Q: What is the target, and where does the binder sit on it?

A: It is an ArsR/SmtB family transcription factor from Rhodospirillales. The site is a mostly helical surface that mixes nonpolar and charged side chains. All structures and binding outcomes here come from computation, not measurement.

Q: Here is the target sequence: MNLVAGEVSELMRALANPHRLMLLCQLVEGEKSVGELAEALDLRQPTVSQHLALMRRDDLVRSRREGQVIRYRLGRPEVGRMMGFLYQTFCGPGAAAGPQADEAASDSKSE

The starting design is a 68-residue minibinder: QSPSPRSGAILFAQAFDFVVSATKKLSDDEVRALRDRSVNLARRQGSEEGERFMRSLFDDVLAYRAAQ

The predicted pose of the binder on its target:
């Protein structure tokens, strides 16, 4: 029925980079700092920072400075689109509607 | 170390490993239902790229499971 908490947590332990996809899922919800990501996944900030640095090299995430805080977002547009579909499939019911914000782009007309 | 427009391929590989593990206790019918849901979501949003990605991802997972 639901694949959410228990199986996702078990999967994260089994993968070589178990937290990267979950971090990407968190960024589907919007830009987040290292602290926000660490809290959301119950991880230590240095661990999160290391994953983000590696994923930034692959353009899976991008960053910007906001005052004294660095905020991360999904990188290339196609990464964002693919993560939106993965998020709705695996990352929980409440956030499953995150991509609904692009309802205007639902291809309203066939021009 | 060279920048690459391979972000989608890297994401696909990470997603494959994730889906195999996340669906370990599901039946093939349940995995197909997840595939269909994901593909239909992409289709409704007009994303042929998303449709291909999700279909390929889950079909590869199903093929992997069948070889087990």
């Amino acid at each position: 029925m639901n694949l959410v908490a228990g199986e996702v947590s078990e999967l994260m332990r089994a993968l070589a980079n178990p937290h990267r996809l979950m971090l990407l899922c968190q960024l589907v919800e919007g830009e987040k700092s290292v602290g926000e990501l660490a809290e959301a996944l119950d991880l230590r900030q240095p661990t999160v920072s290391q994953h983000l640095a590696l994923m930034r090299r692959d353009d899976l995430v991008r960053s910007r400075r906001e005052g004294q805080v660095i905020r991360y977002r999904l990188g290339r547009p196609e990464v964002g689109r693919m993560m939106g579909f993965l998020y709705q499939t695996f990352c929980g019911p409440g956030a499953a509607a995150g991509p609904q914000a692009d309802e205007a782009a639902s291809d309203s007309k066939s021009e | 170390q060279s920048p690459s427009p391979r972000s989608g391929a890297i994401l696909f590989a990470q997603a494959f490993d994730f889906v195999v593990s996340a669906t370990k206790k599901l039946s093939d019918d349940e995995v197909r239902a997840l595939r269909d849901r994901s593909v239909n979501l992409a289709r409704r949003q007009g994303s042929e790229e998303g449709e291909r990605f999700m279909r390929s991802l889950f079909d590869d997972v199903l093929a992997y499971r069948a070889a087990q």

Each mutant builds on the incumbent, the best design so far, and is compared with it. What does S7A/G8L do to the binder?

A: It is predicted to weaken binding. In helix 1, Ser7 only grazes the target around Asp58 and Arg76, and Gly8 has no steady contact. The mutant cannot be placed reliably on the target, so contacts do not explain the loss.

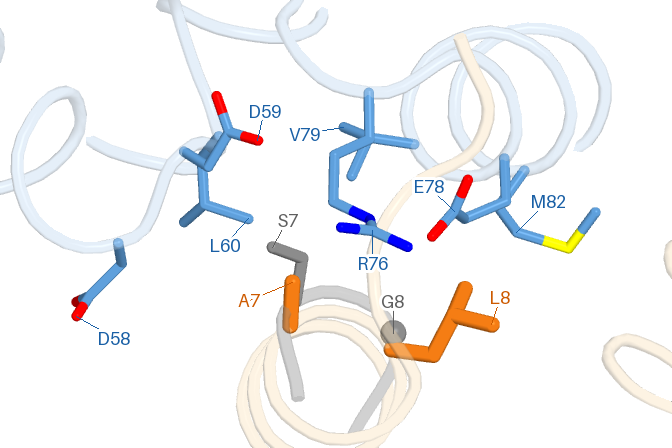
S7A/G8L is overlaid on the incumbent's pose, with old side chains gray, new ones orange, and target residues, including Asp58, Arg76 and Glu78, blue. In every panel, a dashed line is a polar contact in that particular model; the text goes by what most predictions agree on, which may be fewer bonds.

Q: What about L11F/K25E?

A: The modelled interaction gets weaker. Leu11 in helix 1 nestles against target Val79, Met82 and Met83, while loop residue Lys25 has no regular partner. No dependable pose emerges. A rigid ring may fit that nonpolar patch less well than leucine.

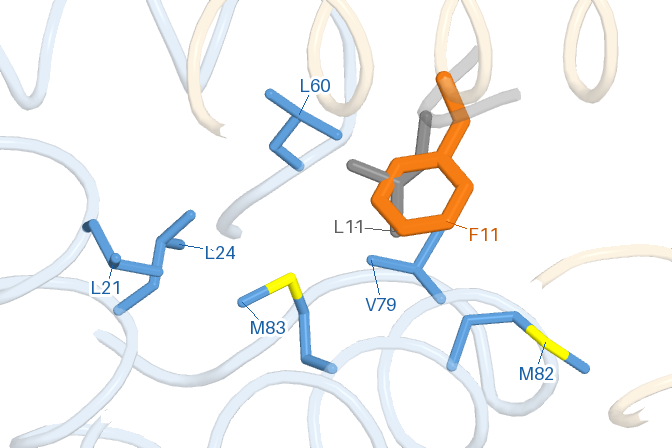
L11F is shown with target Val79, Met82 and Met83.

Q: And A22R/R37F/L41M?

A: This is computed to be unfavorable. Ala22 in helix 1 rests on target Phe90. In helix 2, Arg37 brushes target Gln88 and Thr89, and Leu41 lies against target Phe85 and Gln88. The new contacts are uncertain, though a long, charged arginine may not suit alanine's place.

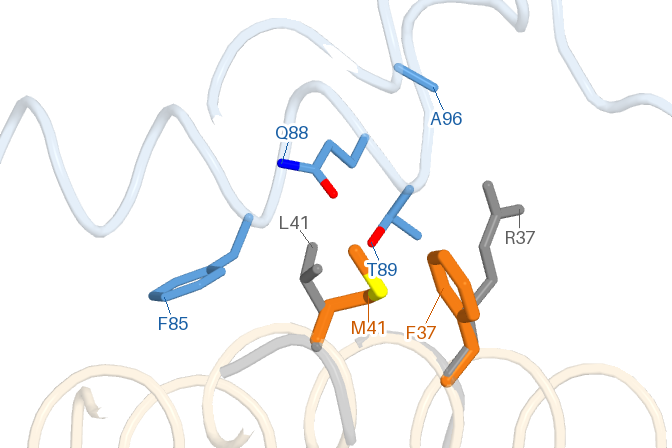
R37F/L41M is overlaid on the incumbent's pose near target Phe85, Gln88 and Thr89.

Q: How does A22R/K25H/L41H fare?

A: Predicted binding weakens, with no trustworthy pose. Ala22 and Leu41 are again replaced, altering nonpolar contacts with target Phe90 and Phe85, while Lys25 has no steady contact to lose. Added polarity beside those rings could be costly, but no edit is isolated.

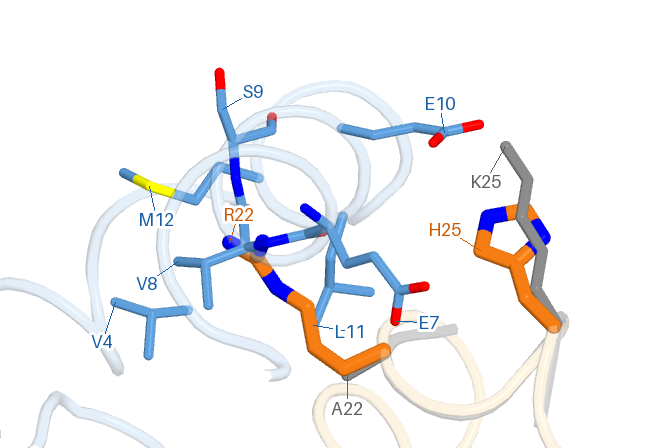
A22R/K25H is overlaid on the incumbent's pose near target Glu7, Val8 and Leu11.

Q: What happens with I10V/Q14E/L41V?

A: The modelled interaction gets weaker. In helix 1, Ile10 leans on target Asp58, and Gln14 skims target Arg20, Leu24 and Leu60. The mutant's placement is unresolved, but valine shortens both Ile10 and Leu41, which may leave them short of their partners.

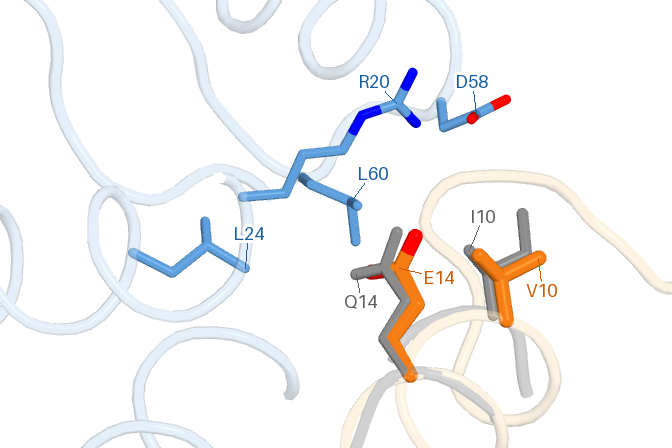
I10V/Q14E is overlaid on the incumbent's pose near target Arg20, Asp58 and Leu60.

Q: And F18Y/L26I?

A: The pair is computed to be unfavorable. Phe18 in helix 1 meets target Leu21 and Phe90, whereas loop residue Leu26 has no lasting contact. Without a reliable pose, one can only infer that a hydroxyl may be unwelcome among these nonpolar neighbors.

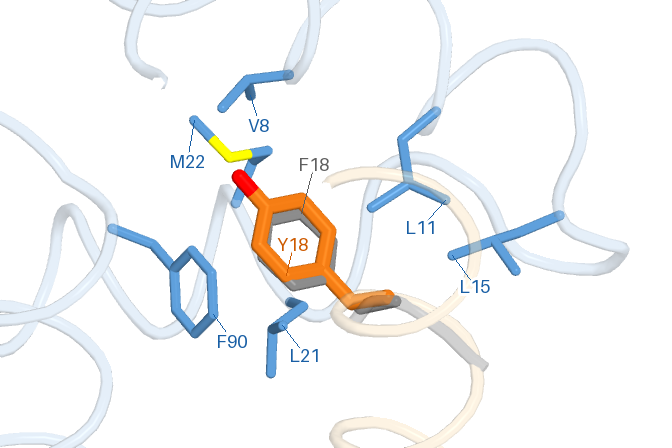
F18Y is overlaid on the incumbent's pose near target Leu21, Met22 and Phe90.

Q: What does S47Y/M54I do?

A: It is predicted to weaken binding. Loop residue Ser47 touches target Phe85, and Met54 in helix 3 lies against target Phe85 and Leu86. The new arrangement is unclear. Tyrosine may crowd the loop, or branched isoleucine may lack methionine's flexible reach.

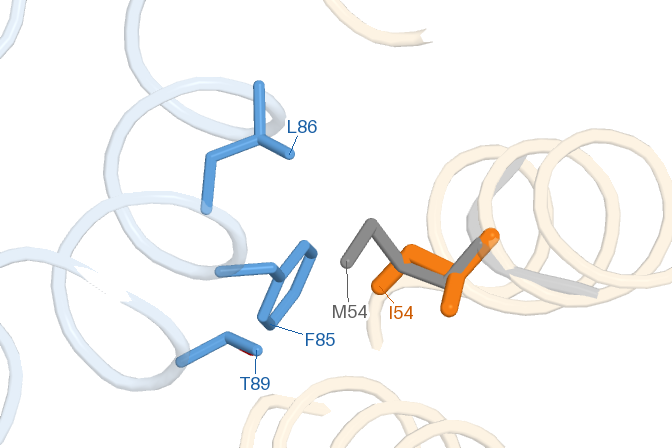
M54I is overlaid on the incumbent's pose near target Phe85, Leu86 and Thr89.

Q: How about F18L/T23A/L34R?

A: The modelled interaction weakens, and the starting design remains the incumbent. The mutant, which has no settled pose, gives up Phe18's ring beside target Leu21 and Phe90. Thr23 in helix 1 and Leu34 in helix 2 only graze that same Phe90. Lost aromatic surface or added charge could be responsible.

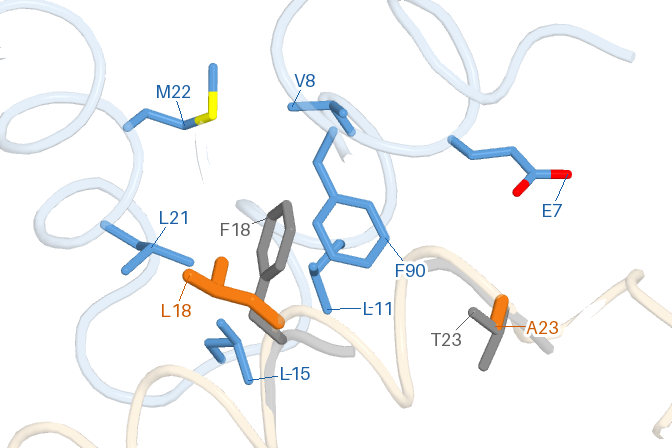
F18L/T23A is overlaid on the incumbent's pose near target Leu21, Met22 and Phe90.

Q: And Q14Y/S47D?

A: This is predicted to strengthen binding greatly, and it becomes the incumbent. Where Gln14 makes only glancing contact, Tyr14 hydrogen-bonds to target Arg20 and presses against that residue, Met55 and Leu60. Asp47 keeps serine's contact with target Phe85 and adds a salt bridge to target Arg81. Binder Thr23 and Leu34 also settle onto target Phe90. Tyrosine's ring and hydroxyl seem suited to a mixed patch, and aspartate complements arginine, but their contributions cannot be separated.

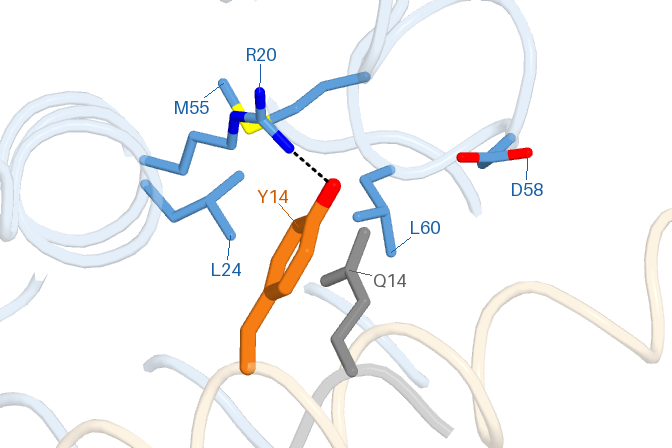
Q14Y is shown with target Arg20, Met55 and Leu60.

Q: What comes of A15G/D47N/F58Y?

A: The modelled interaction gets much weaker, and no pose is dependable. Asparagine lacks the charge behind Asp47's salt bridge to target Arg81. Ala15 only skims target Leu21 and Leu86, but glycine may loosen helix 1. In helix 3, Phe58 gains a hydroxyl on a ring that meets target Phe90. Any of these could contribute.

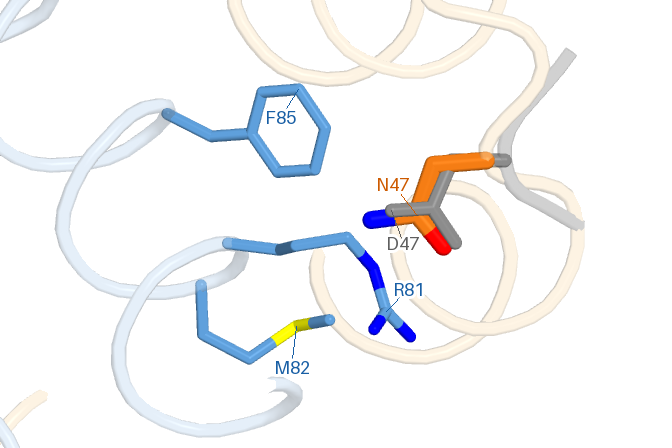
D47N is overlaid on the incumbent's pose near target Arg81, Met82 and Phe85.

Q: And L41Y/G50V/F53I?

A: It is computed to be strongly unfavorable. Leu41 contacts target Gln88. In helix 3, Gly50 grazes target Met82 and Phe85, and Phe53 rests on that methionine. The mutant's contacts are uncertain, though valine may crowd the helix and isoleucine removes a broad aromatic face.

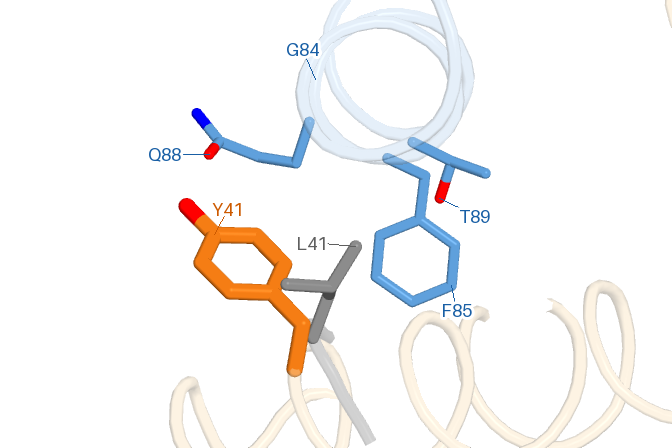
L41Y is shown with target Phe85, Gln88 and Thr89.

Q: What about L34F/Y64I?

A: Predicted binding gets weaker. Phe34 touches target Thr89 and Phe90 just as Leu34 does, and position 64 in helix 3 has no steady contact either way. Binder Ser4 gains a hydrogen bond to target Arg76, but binder Ala22 and Thr23 lose their hold on target Phe90. The larger ring may displace them.

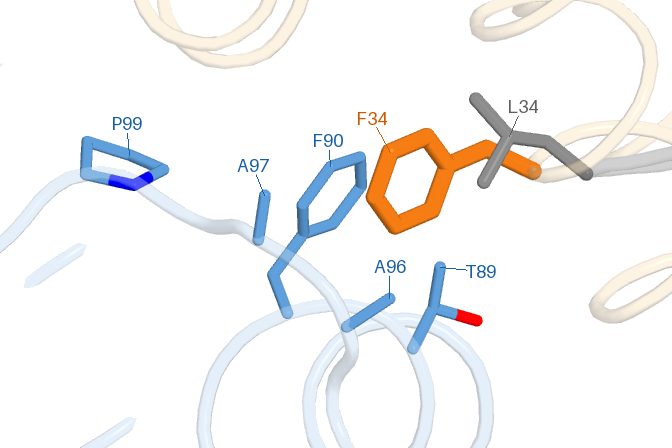
L34F is shown with target Thr89 and Phe90.

Q: How does L11R/A15G fare?

A: It is predicted to weaken binding sharply, leaving no credible pose. Arginine puts a charge where Leu11 meets nonpolar target Val79 and Met82, a plausible mismatch. Replacing the lightly touching Ala15 with glycine may also destabilize helix 1.

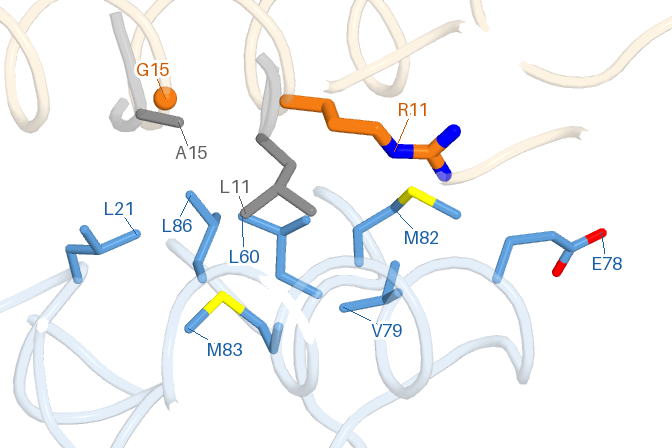
L11R/A15G is overlaid on the incumbent's pose near target Val79, Met82 and Leu86.

Q: And S7A/G8L/Q45A?

A: The modelled interaction gets much stronger, making this the incumbent. Leu8 reaches target Glu78, where glycine has no steady contact. Ala7, like serine, only brushes the target, and Ala45 in helix 2 retains glutamine's contact with target Phe85. Binder Ala22 and Thr23 slip off target Phe90. All three new residues favor helices, which may help. Yet S7A/G8L alone is computed to be unfavorable in the starting design, so the gain seems to depend on Q45A, the Q14Y/S47D background, or both.

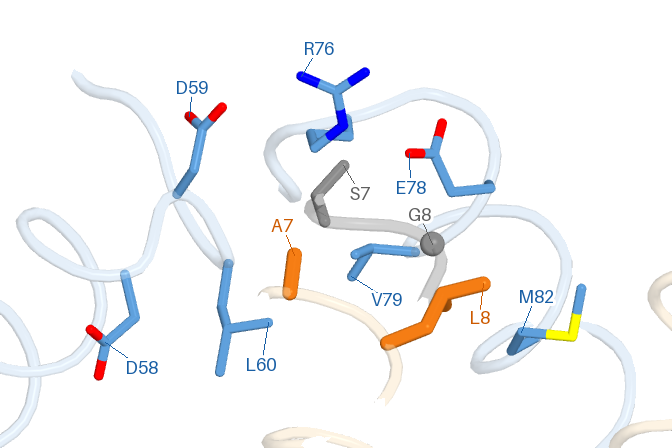
S7A/G8L is shown with target Arg76, Glu78 and Val79.

Q: What does S4F/D17V/M54E do?

A: This is computed to be highly unfavorable. In helix 1, Ser4 touches target Arg76, and Asp17 skims target Arg13, Ala16 and Pro18. Met54 sits among target Met82, Phe85 and Leu86. The mutant cannot be placed reliably, but burying glutamate in that nonpolar cluster is a likely cost.

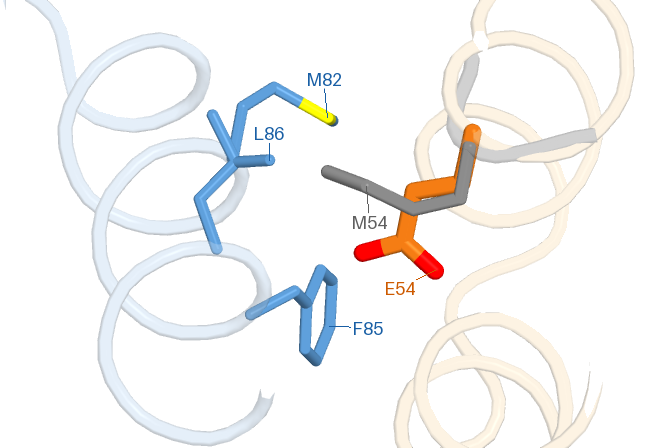
M54E is overlaid on the incumbent's pose near target Met82, Phe85 and Leu86.

Q: How about V19L/L41Y/A42G?

A: Binding is predicted to weaken greatly. Leu19 in helix 1 keeps valine's contact with target Phe90. Tyr41 meets target Phe85 as well as Gln88, while Gly42 in helix 2 only grazes the Phe85 that alanine rests on. Binder Ala15 gains contact with target Leu86, but Tyr14 loses its hydrogen bond to target Arg20, and Ala45 and Met54 part from target Phe85 and Met82, respectively. Redistributing bulk may shift the wider interface.

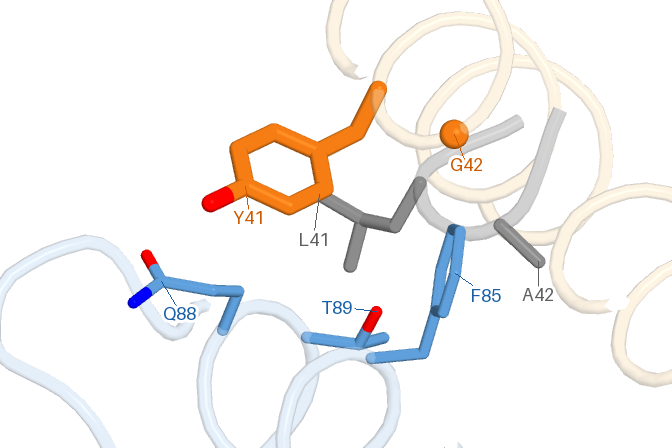
L41Y/A42G is shown with target Phe85, Gln88 and Thr89.

Q: And P5E/S21E/S38A?

A: It is computed to be favorable and becomes the incumbent. Positions 5 and 21 in helix 1 have no steady target contact before or after, and Ala38 in helix 2 touches target Thr89 as serine does. The contacts do not explain the gain, though helix stability or overall charge might.

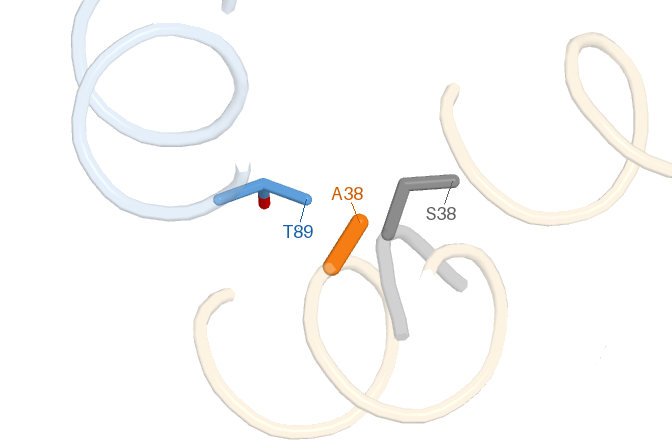
S38A is shown with target Thr89.

Q: What happens with A7V/L11Y/D47L?

A: The modelled interaction gets far weaker, with no reliable pose. Ala7 has only glancing contacts, but tyrosine brings bulk and a hydroxyl where Leu11 meets target Val79, Met82 and Met83. Leucine also cannot replace Asp47's salt bridge to target Arg81. Either change could account for the loss.

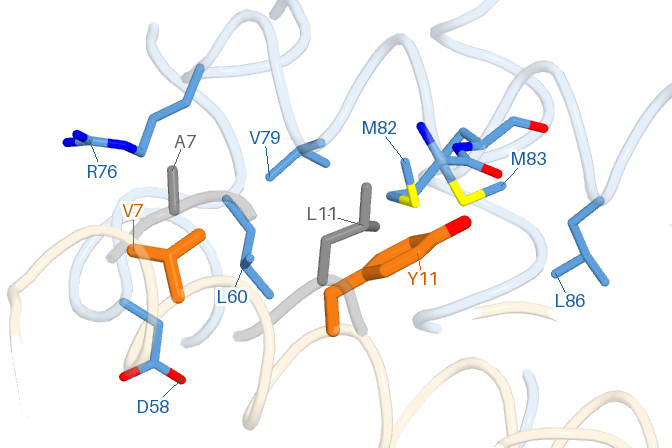
A7V/L11Y is shown with target Leu60, Val79, Met82 and Met83.

Q: Which design is best overall?

A: The one carrying Q14Y/S47D, S7A/G8L/Q45A and P5E/S21E/S38A, which is predicted to bind far more strongly than the start.

Its sequence is: QSPSERALAILFAYAFDFVVEATKKLSDDEVRALRDRAVNLARRAGDEEGERFMRSLFDDVLAYRAAQ

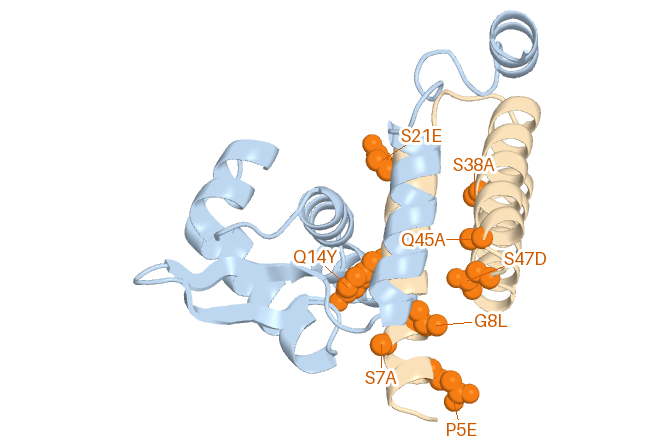
The final complex shows the target in pale blue and the binder in pale orange, with side chains that differ from the start as orange spheres.

Q: What does this target want from a binder?

A: The predictions favor a nonpolar core with matched polar partners, although grouped edits make each positional preference an inference. On binder helix 1, they favor leucine at 11 against target Val79, Met82 and Met83, tyrosine at 14 hydrogen-bonding to target Arg20, and phenylalanine at 18 against target Pro18, Leu21, Met22 and Phe90.

On helix 2, leucines at 34 and 41 and alanines at 38, 42 and 45 cover the target from Phe85 to Phe90. Helix 3 supplies nonpolar Phe53, Met54 and Phe58 for target Met82, Phe85, Leu86 and Phe90. Acidic side chains at binder 47 and 49 pair with target Arg81. Binder Arg6 forms a salt bridge with target Asp58, and binder Arg37 hydrogen-bonds to the target's backbone.

The predictions disfavor mutants that put charge at binder 11 or 54, rings at 11 or 41, arginine at 22, or glycine at 15 or 42, as well as those that replace Phe18 or remove the negative charge at 47.